How does a small protein grip a site that is part oily and part polar? This site, on an IPExxxVDY family protein from Robertkochia, sets a helix rich in aromatic rings beside loops bearing charged and polar groups. A binder has to cover the rings while accommodating neighbors that are costly to strip of water.

Target sequence: MTVYKLTDDFFDDSYALIAIHSSLDSYRLAYFLNGLLGLQLHRPRKDLVLYDRVTFETYQAYEKRSDLQWHLVANKASVVQKSREVVPDMFGGPVAERTYYVLPEYPKVDHLLKIDDGEGGMPPVLDILKKIKHLPGLITAYEVDTDRLKSKDNLIFLANA

Starting binder: DLSAFLEALRFAGPAEAIRKLKHAMDQIIKEPPPSKDPEEQERVLRELDRLYEEIAELRRQQQ

The predicted pose of the binder on its target:
């Protein structure tokens, strides 16, 4: 008798994803997005953790009227790695940095804005993009096609929905 | 009053100070929509910058 694994394939990805190219630090971006979008983006209890121990700066908000869950996440995190480890008489060699990505296939993206459709309608991405175009220091912003992401599993770990 | 807040944090441990700094930043970021007044926006952003730099300094000390 064959044992079938039941997978819960009934949940479509019902979120929209916006890539943001901007020189703003995450806290400045959250500040302006709150003003432009009428949100209360704030720091979660824990940032997104990927690659076992790499944290990516995150802000989140729940918009009760539309039942939308918002996440702003930095796409890059740099981790300092020691270049040597074994010899006590080592020189203080240069410190190596390694950059990790939430979406490695989009390495030039600075931040991602994820909008989860709870039990409401589709997120109004075009209206959101029109408002985001007023961000100070914006280079560009656009919707990412989530059906074609190779790294979409990295976004599952954005907190608590 | 920001200076007084930062001065009080000198007596907290680094982890507690970082938590309080992040909380203060969140309160500023979450407040009602930012003023259209450029001077007020700039003042708010300077406060955020100062809090952010304090977190960065504490993290350097915790190596």
């Amino acid at each position: 008798m064959t044992v079938y694994k039941l997978t819960d394939d009934f949940f479509d990805d019902s979120y929209a994803l916006i890539a943001i190219h901007s020189s703003l630090d995450s806290y400045r971006l959250a500040y302006f997005l709150n003003g432009l979008l009428g949100l209360q983006l704030h720091r979660p209890r824990k940032d997104l953790v990927l690659y076992d121990r790499v944290t990516f700066e995150t802000y989140q908000a729940y918009e009760k009227r539309s039942d939308l869950q918002w996440h702003l996440v930095a796409n890059k995190a740099s981790v300092v790695q020691k270049s040597r480890e074994v010899v006590p008489d080592m020189f203080g060699g240069p410190v190596a940095e390694r950059t990790y990505y939430v979406l490695p296939e989009y390495p030039k993206v600075d931040h991602l804005l994820k909008i989860d459709d709870g039990e409401g309608g589709m997120p109004p991405v075009l209206d959101i993009l029109k408002k985001i175009k007023h961000l100070p220091g914006l280079i560009t912003a656009y919707e990412v096609d989530t059906d074609r992401l190779k790294s979409k599993d990295n976004l599952i770990f954005l907190a608590n929905a | 009053d920001l200076s007084a807040f930062l001065e009080a944090l000198r007596f907290a441990g680094p982890a507690e100070a970082i938590r309080k700094l992040k909380h203060a930043m969140d309160q500023i970021i979450k407040e009602p929509p930012p003023s259209k007044d450029p001077e007020e926006q700039e003042r708010v952003l300077r406060e955020l910058d100062r809090l952010y730099e304090e977190i960065a300094e504490l993290r350097r000390q915790q190596q």

All structures and binding effects described here are computed, not measured. Each step makes one substitution in the parent sequence, the best design up to that point.

## Step 1: L45R

Binder L45, in helix 3, lies against the target's R28, Y31 and F32. Arginine is predicted to weaken binding greatly. The variant has no reliable pose, probably because a positive charge suits neither the aromatic patch nor the nearby target arginine. Leucine stays.

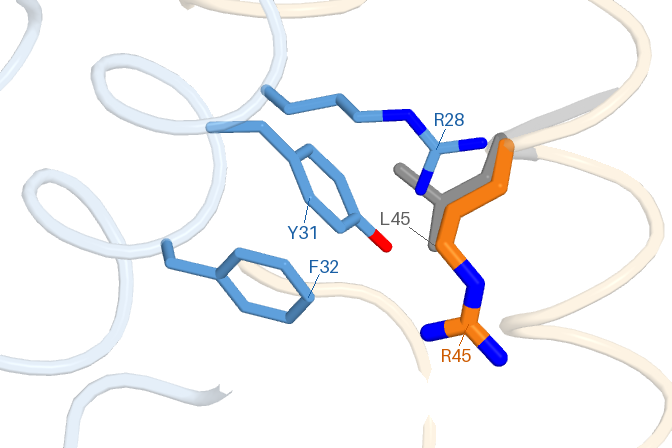
L45R, laid onto the parent's pose near target R28, Y31 and F32, with the old side chain gray, the new one orange and target residues blue. Dashes in these pictures mark polar contacts in a single prediction; a bond that most other predictions lack is treated as absent in the text.

## Step 2: D49T

Also in helix 3, binder D49 hydrogen-bonds to target Y27 and forms a salt bridge with target R28. With threonine, predicted binding weakens and the placement becomes uncertain. A short, neutral side chain cannot supply the charge pairing, which likely explains the loss. The substitution is dropped.

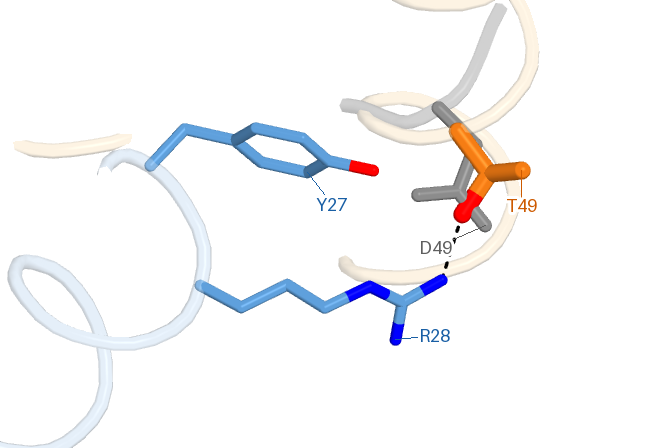
D49T beside target Y27 and R28.

## Step 3: M25S

Binder M25, in helix 2, rests on target Y27. Serine leaves predicted binding about the same. It makes no lasting target contact, while binder Y52 gains a hydrogen bond to target Y59. The methionine's packing seems dispensable, or is offset by that bond. The parent sequence is unchanged.

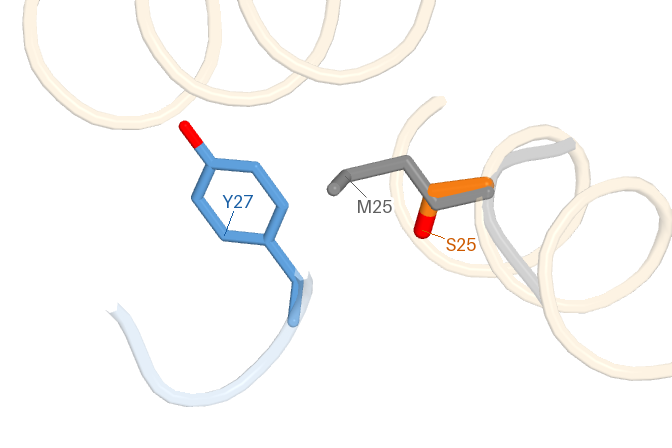
M25S near target Y27.

## Step 4: L2V

Binder L2 sits in helix 1, with no steady target contact. Valine makes no appreciable difference to predicted binding and is not adopted. It too stays off the interface, which probably accounts for the result.

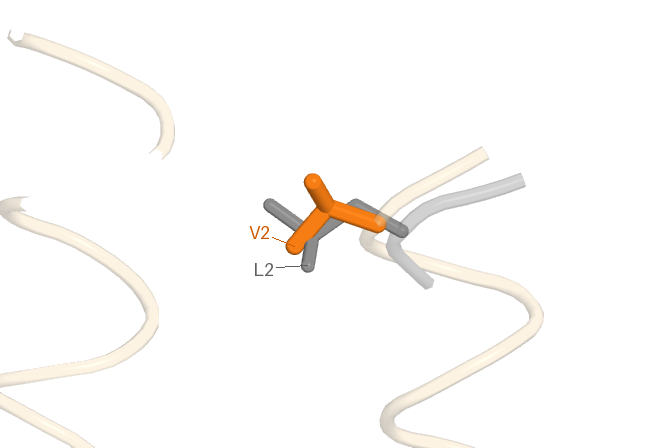
L2V, with no target residue close enough to draw.

## Step 5: M25E

Glutamate now replaces the binder methionine that covers target Y27. This is predicted to weaken binding, and no dependable pose emerges. Since serine is tolerated, the likely trouble is a charge pushed against the ring, more than the missing methionine. M25 remains.

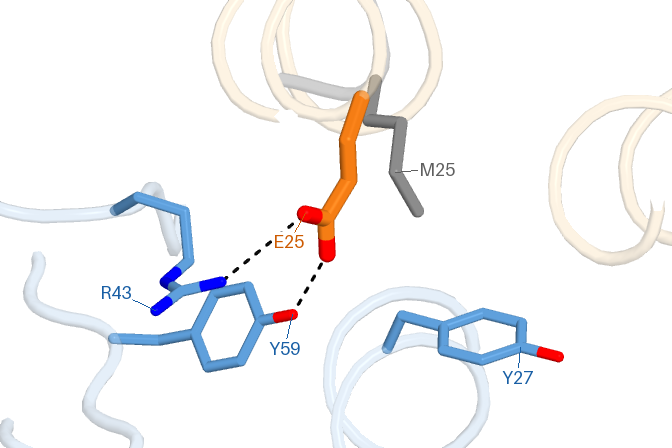
M25E with target Y27, R43 and Y59.

## Step 6: D26H

From helix 2, binder D26 touches target loop residues H42 and R43 and hydrogen-bonds to the backbone of the latter. Histidine brings a large drop in predicted binding and is rejected. The pose is uncertain, but the ring may be too bulky to sit so near the target's main chain.

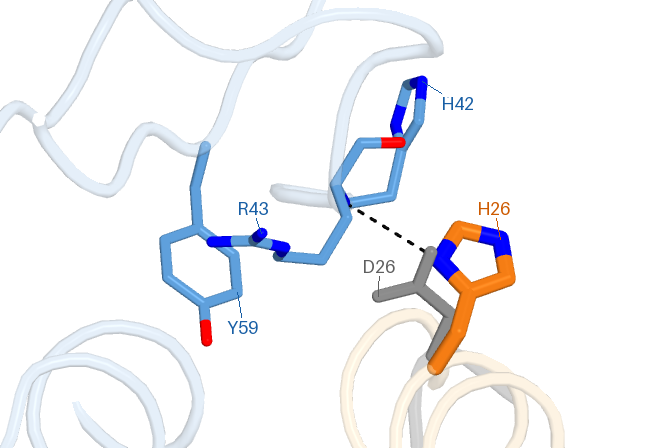
D26H with target H42, R43 and Y59.

## Step 7: D49N

Binder D49, the partner of target Y27 and R28, becomes asparagine. The substitution is predicted to weaken binding, so aspartate stays. The variant cannot be placed with confidence. Asparagine keeps roughly the same shape and can still hydrogen-bond, which points to the negative charge as the missing ingredient.

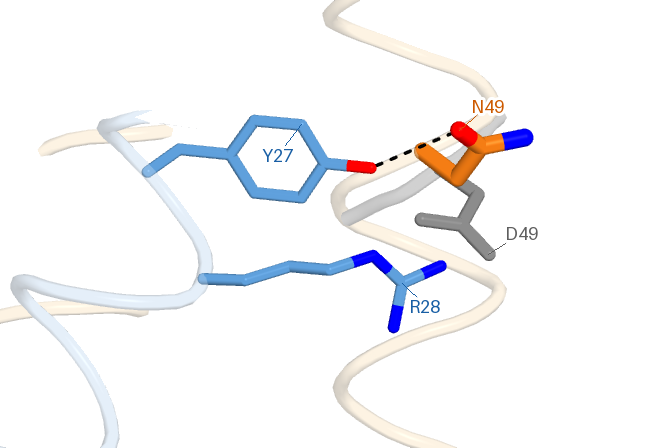
D49N beside target Y27 and R28.

## Step 8: L45Q

Glutamine takes the place of binder L45 against target R28, Y31 and F32. Predicted binding weakens sharply, again without a trustworthy pose. Both a neutral polar group and a charged one fare badly here, suggesting that the patch needs hydrophobic cover. Leucine is kept.

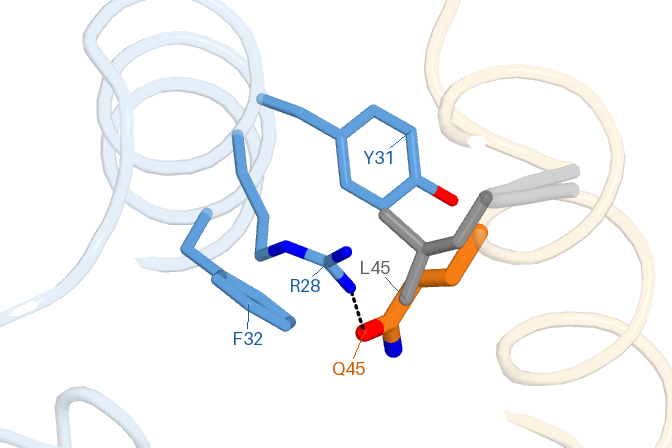
L45Q facing target R28, Y31 and F32.

## Step 9: P32R

Binder P32, in the loop between helices 2 and 3, has no steady contact with the target. Arginine is predicted to strengthen binding, and P32R enters the parent sequence. The new residue only grazes target Y31, and binder K30 loses its contact with target Q40. These contacts do not explain the gain, though removing a proline may let the loop settle differently.

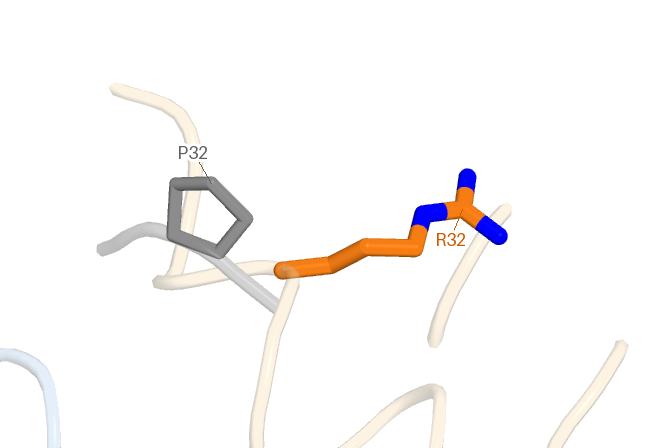
P32R, with the old binder laid onto the new pose and no target residue close enough to draw.

## Step 10: Y52H

In the current parent, binder Y52 reaches from helix 3 to target D25 and Y27. Predicted binding strengthens with histidine, which is carried forward. H52 still lies on target Y27 but no longer on target D25. Perhaps the smaller ring keeps the useful aromatic contact without crowding the acidic residue.

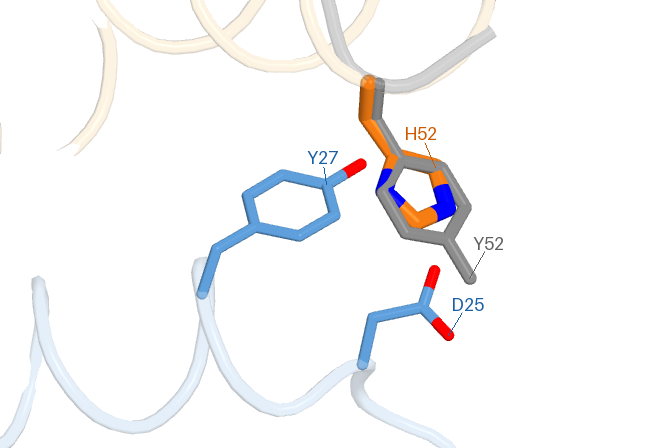
Y52H with target D25 and Y27.

## Step 11: D49S

Serine replaces binder D49, which still bonds to target Y27 and R28. It is predicted to weaken binding severely and is discarded. S49 just brushes the two residues, with neither the hydrogen bond nor the salt bridge. As with threonine and asparagine, the lost carboxylate is the likely cause.

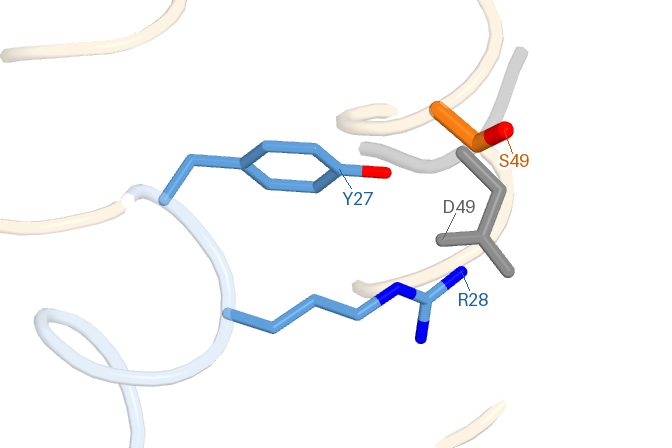
D49S beside target Y27 and R28.

## Step 12: I29L

Binder I29, in helix 2, nestles among target Y27, A30, Y31 and Y59 and makes a backbone hydrogen bond to target N34. The swap to leucine is predicted to weaken binding. Only the contacts with target Y31 and Y59 survive. The two side chains are isomers, so the position of the branch probably decides the fit. Isoleucine stays.

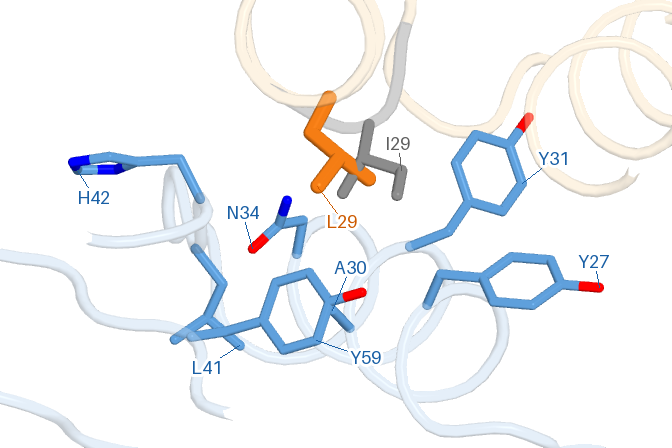
I29L among target residues including Y27, A30, Y31, N34 and Y59.

## Step 13: L48F

Binder L48, in helix 3, presses on target Y27 and Y31. With phenylalanine, predicted binding is far weaker, and the parent keeps leucine. No convincing pose is found. Although an aromatic ring might seem a natural partner for tyrosines, it may be too large and rigid for this space.

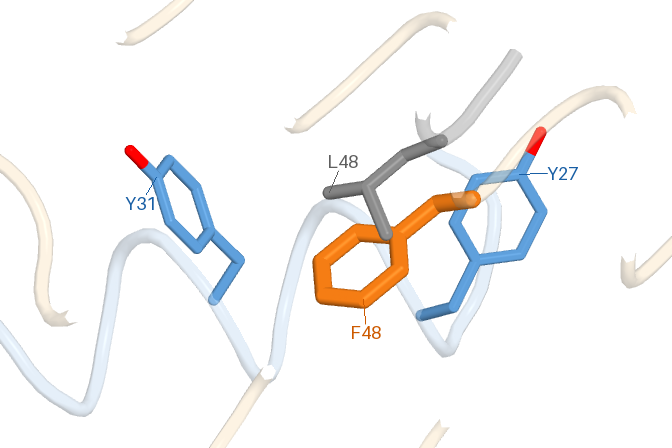
L48F next to target Y27 and Y31.

## Step 14: D26S

Binder D26, which contacts target H42 and R43 and bonds to the R43 backbone, becomes serine. This is predicted to strengthen binding greatly, and D26S joins the parent sequence. S26 gives up target H42 but retains both the packing and the backbone hydrogen bond with target R43, while binder K30 regains target Q40. A small hydroxyl plausibly makes the bond without aspartate's cost of burying a charge or histidine's bulk.

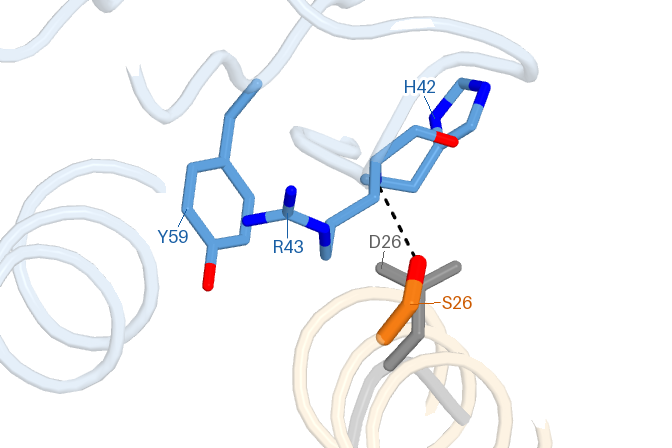
D26S with target H42, R43 and Y59.

## Step 15: V44A

Binder V44, in helix 3, leans on target Y31. Trimming it to alanine has little effect on predicted binding, so valine remains. A44 still reaches the ring, and binder I29 picks up a contact with it, suggesting that valine's extra bulk is optional.

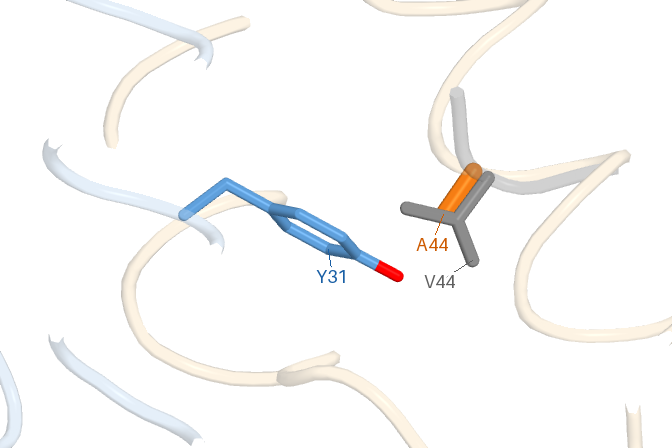
V44A against target Y31.

## Step 16: A8G

Binder A8, in helix 1, makes no lasting contact with the target. Predicted binding holds level with glycine, which is not carried forward. G8 also stays clear of the target, and glycine's tendency to loosen helices has no evident effect.

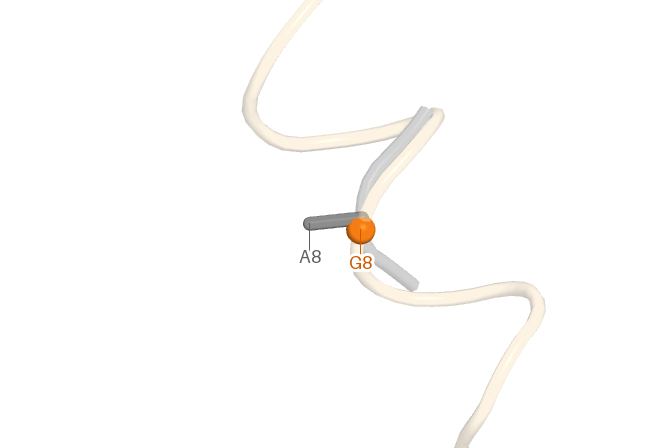
A8G, with no target residue close enough to draw.

## Step 17: P34F

In the parent, binder loop residue P34 sits against target Y31, F32 and G35. Phenylalanine is predicted to weaken binding and is set aside. It touches the same three residues, so the contacts alone do not explain the loss. Proline's compact ring may fit better or hold the loop in shape.

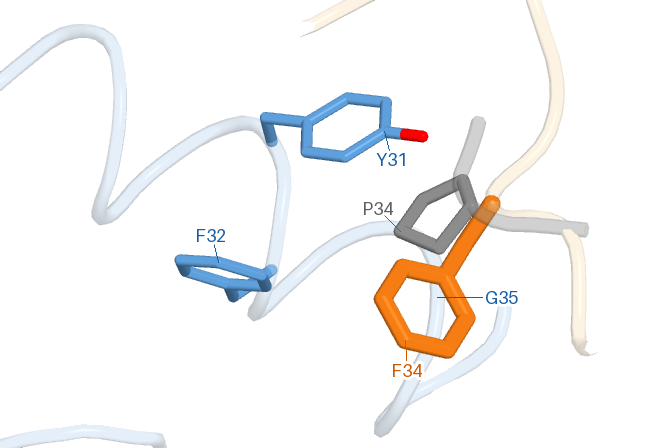
P34F against target Y31, F32 and G35.

## Step 18: K36P

Binder K36 lies in the same loop, without a steady target contact. Proline leaves predicted binding essentially unchanged. It does not engage the target either, and stiffening the loop here appears to add nothing. The parent keeps lysine.

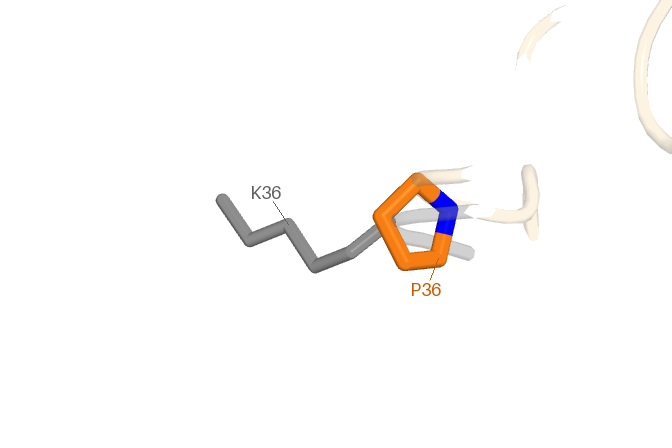
K36P, with no target residue close enough to draw.

## What the predictions favor

The best design carries P32R, Y52H and D26S. It is predicted to bind far more strongly than the starting binder, with a confidently modelled interface.

Final binder: DLSAFLEALRFAGPAEAIRKLKHAMSQIIKERPPSKDPEEQERVLRELDRLHEEIAELRRQQQ

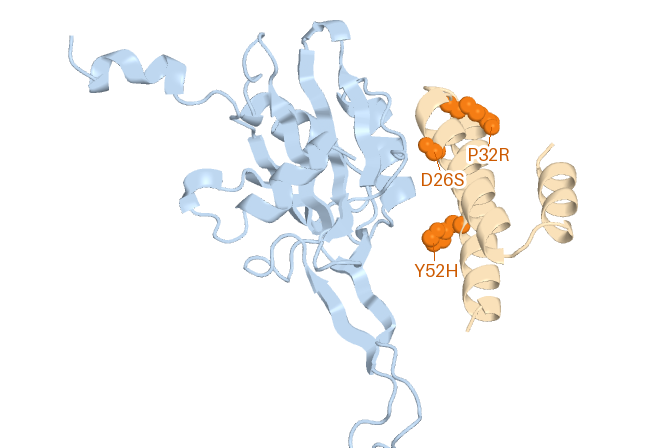
The whole final complex, with the target pale blue, the binder pale orange and the side chains that differ from the start as orange spheres.

The predictions favor closely fitted aliphatic side chains over the target's Y27, Y31 and F32: isoleucine at binder position 29 and leucines at 45 and 48, with proline at 34 alongside. Around this core, they favor aspartate at binder 49 for target Y27 and R28, a small, neutral serine at 26 for the backbone of target R43, and histidine at 52 against target Y27. Arginine is preferred to proline at binder 32, for reasons that remain unclear.

Binder positions 25 and 44 accept smaller residues, and the substitutions tried at 2, 8 and 36 make little difference. The changes to avoid, by these predictions, are polar groups at binder 45, a negative charge at 25, loss of the charge at 49, altered branching at 29, and bulky rings at 26, 34 or 48.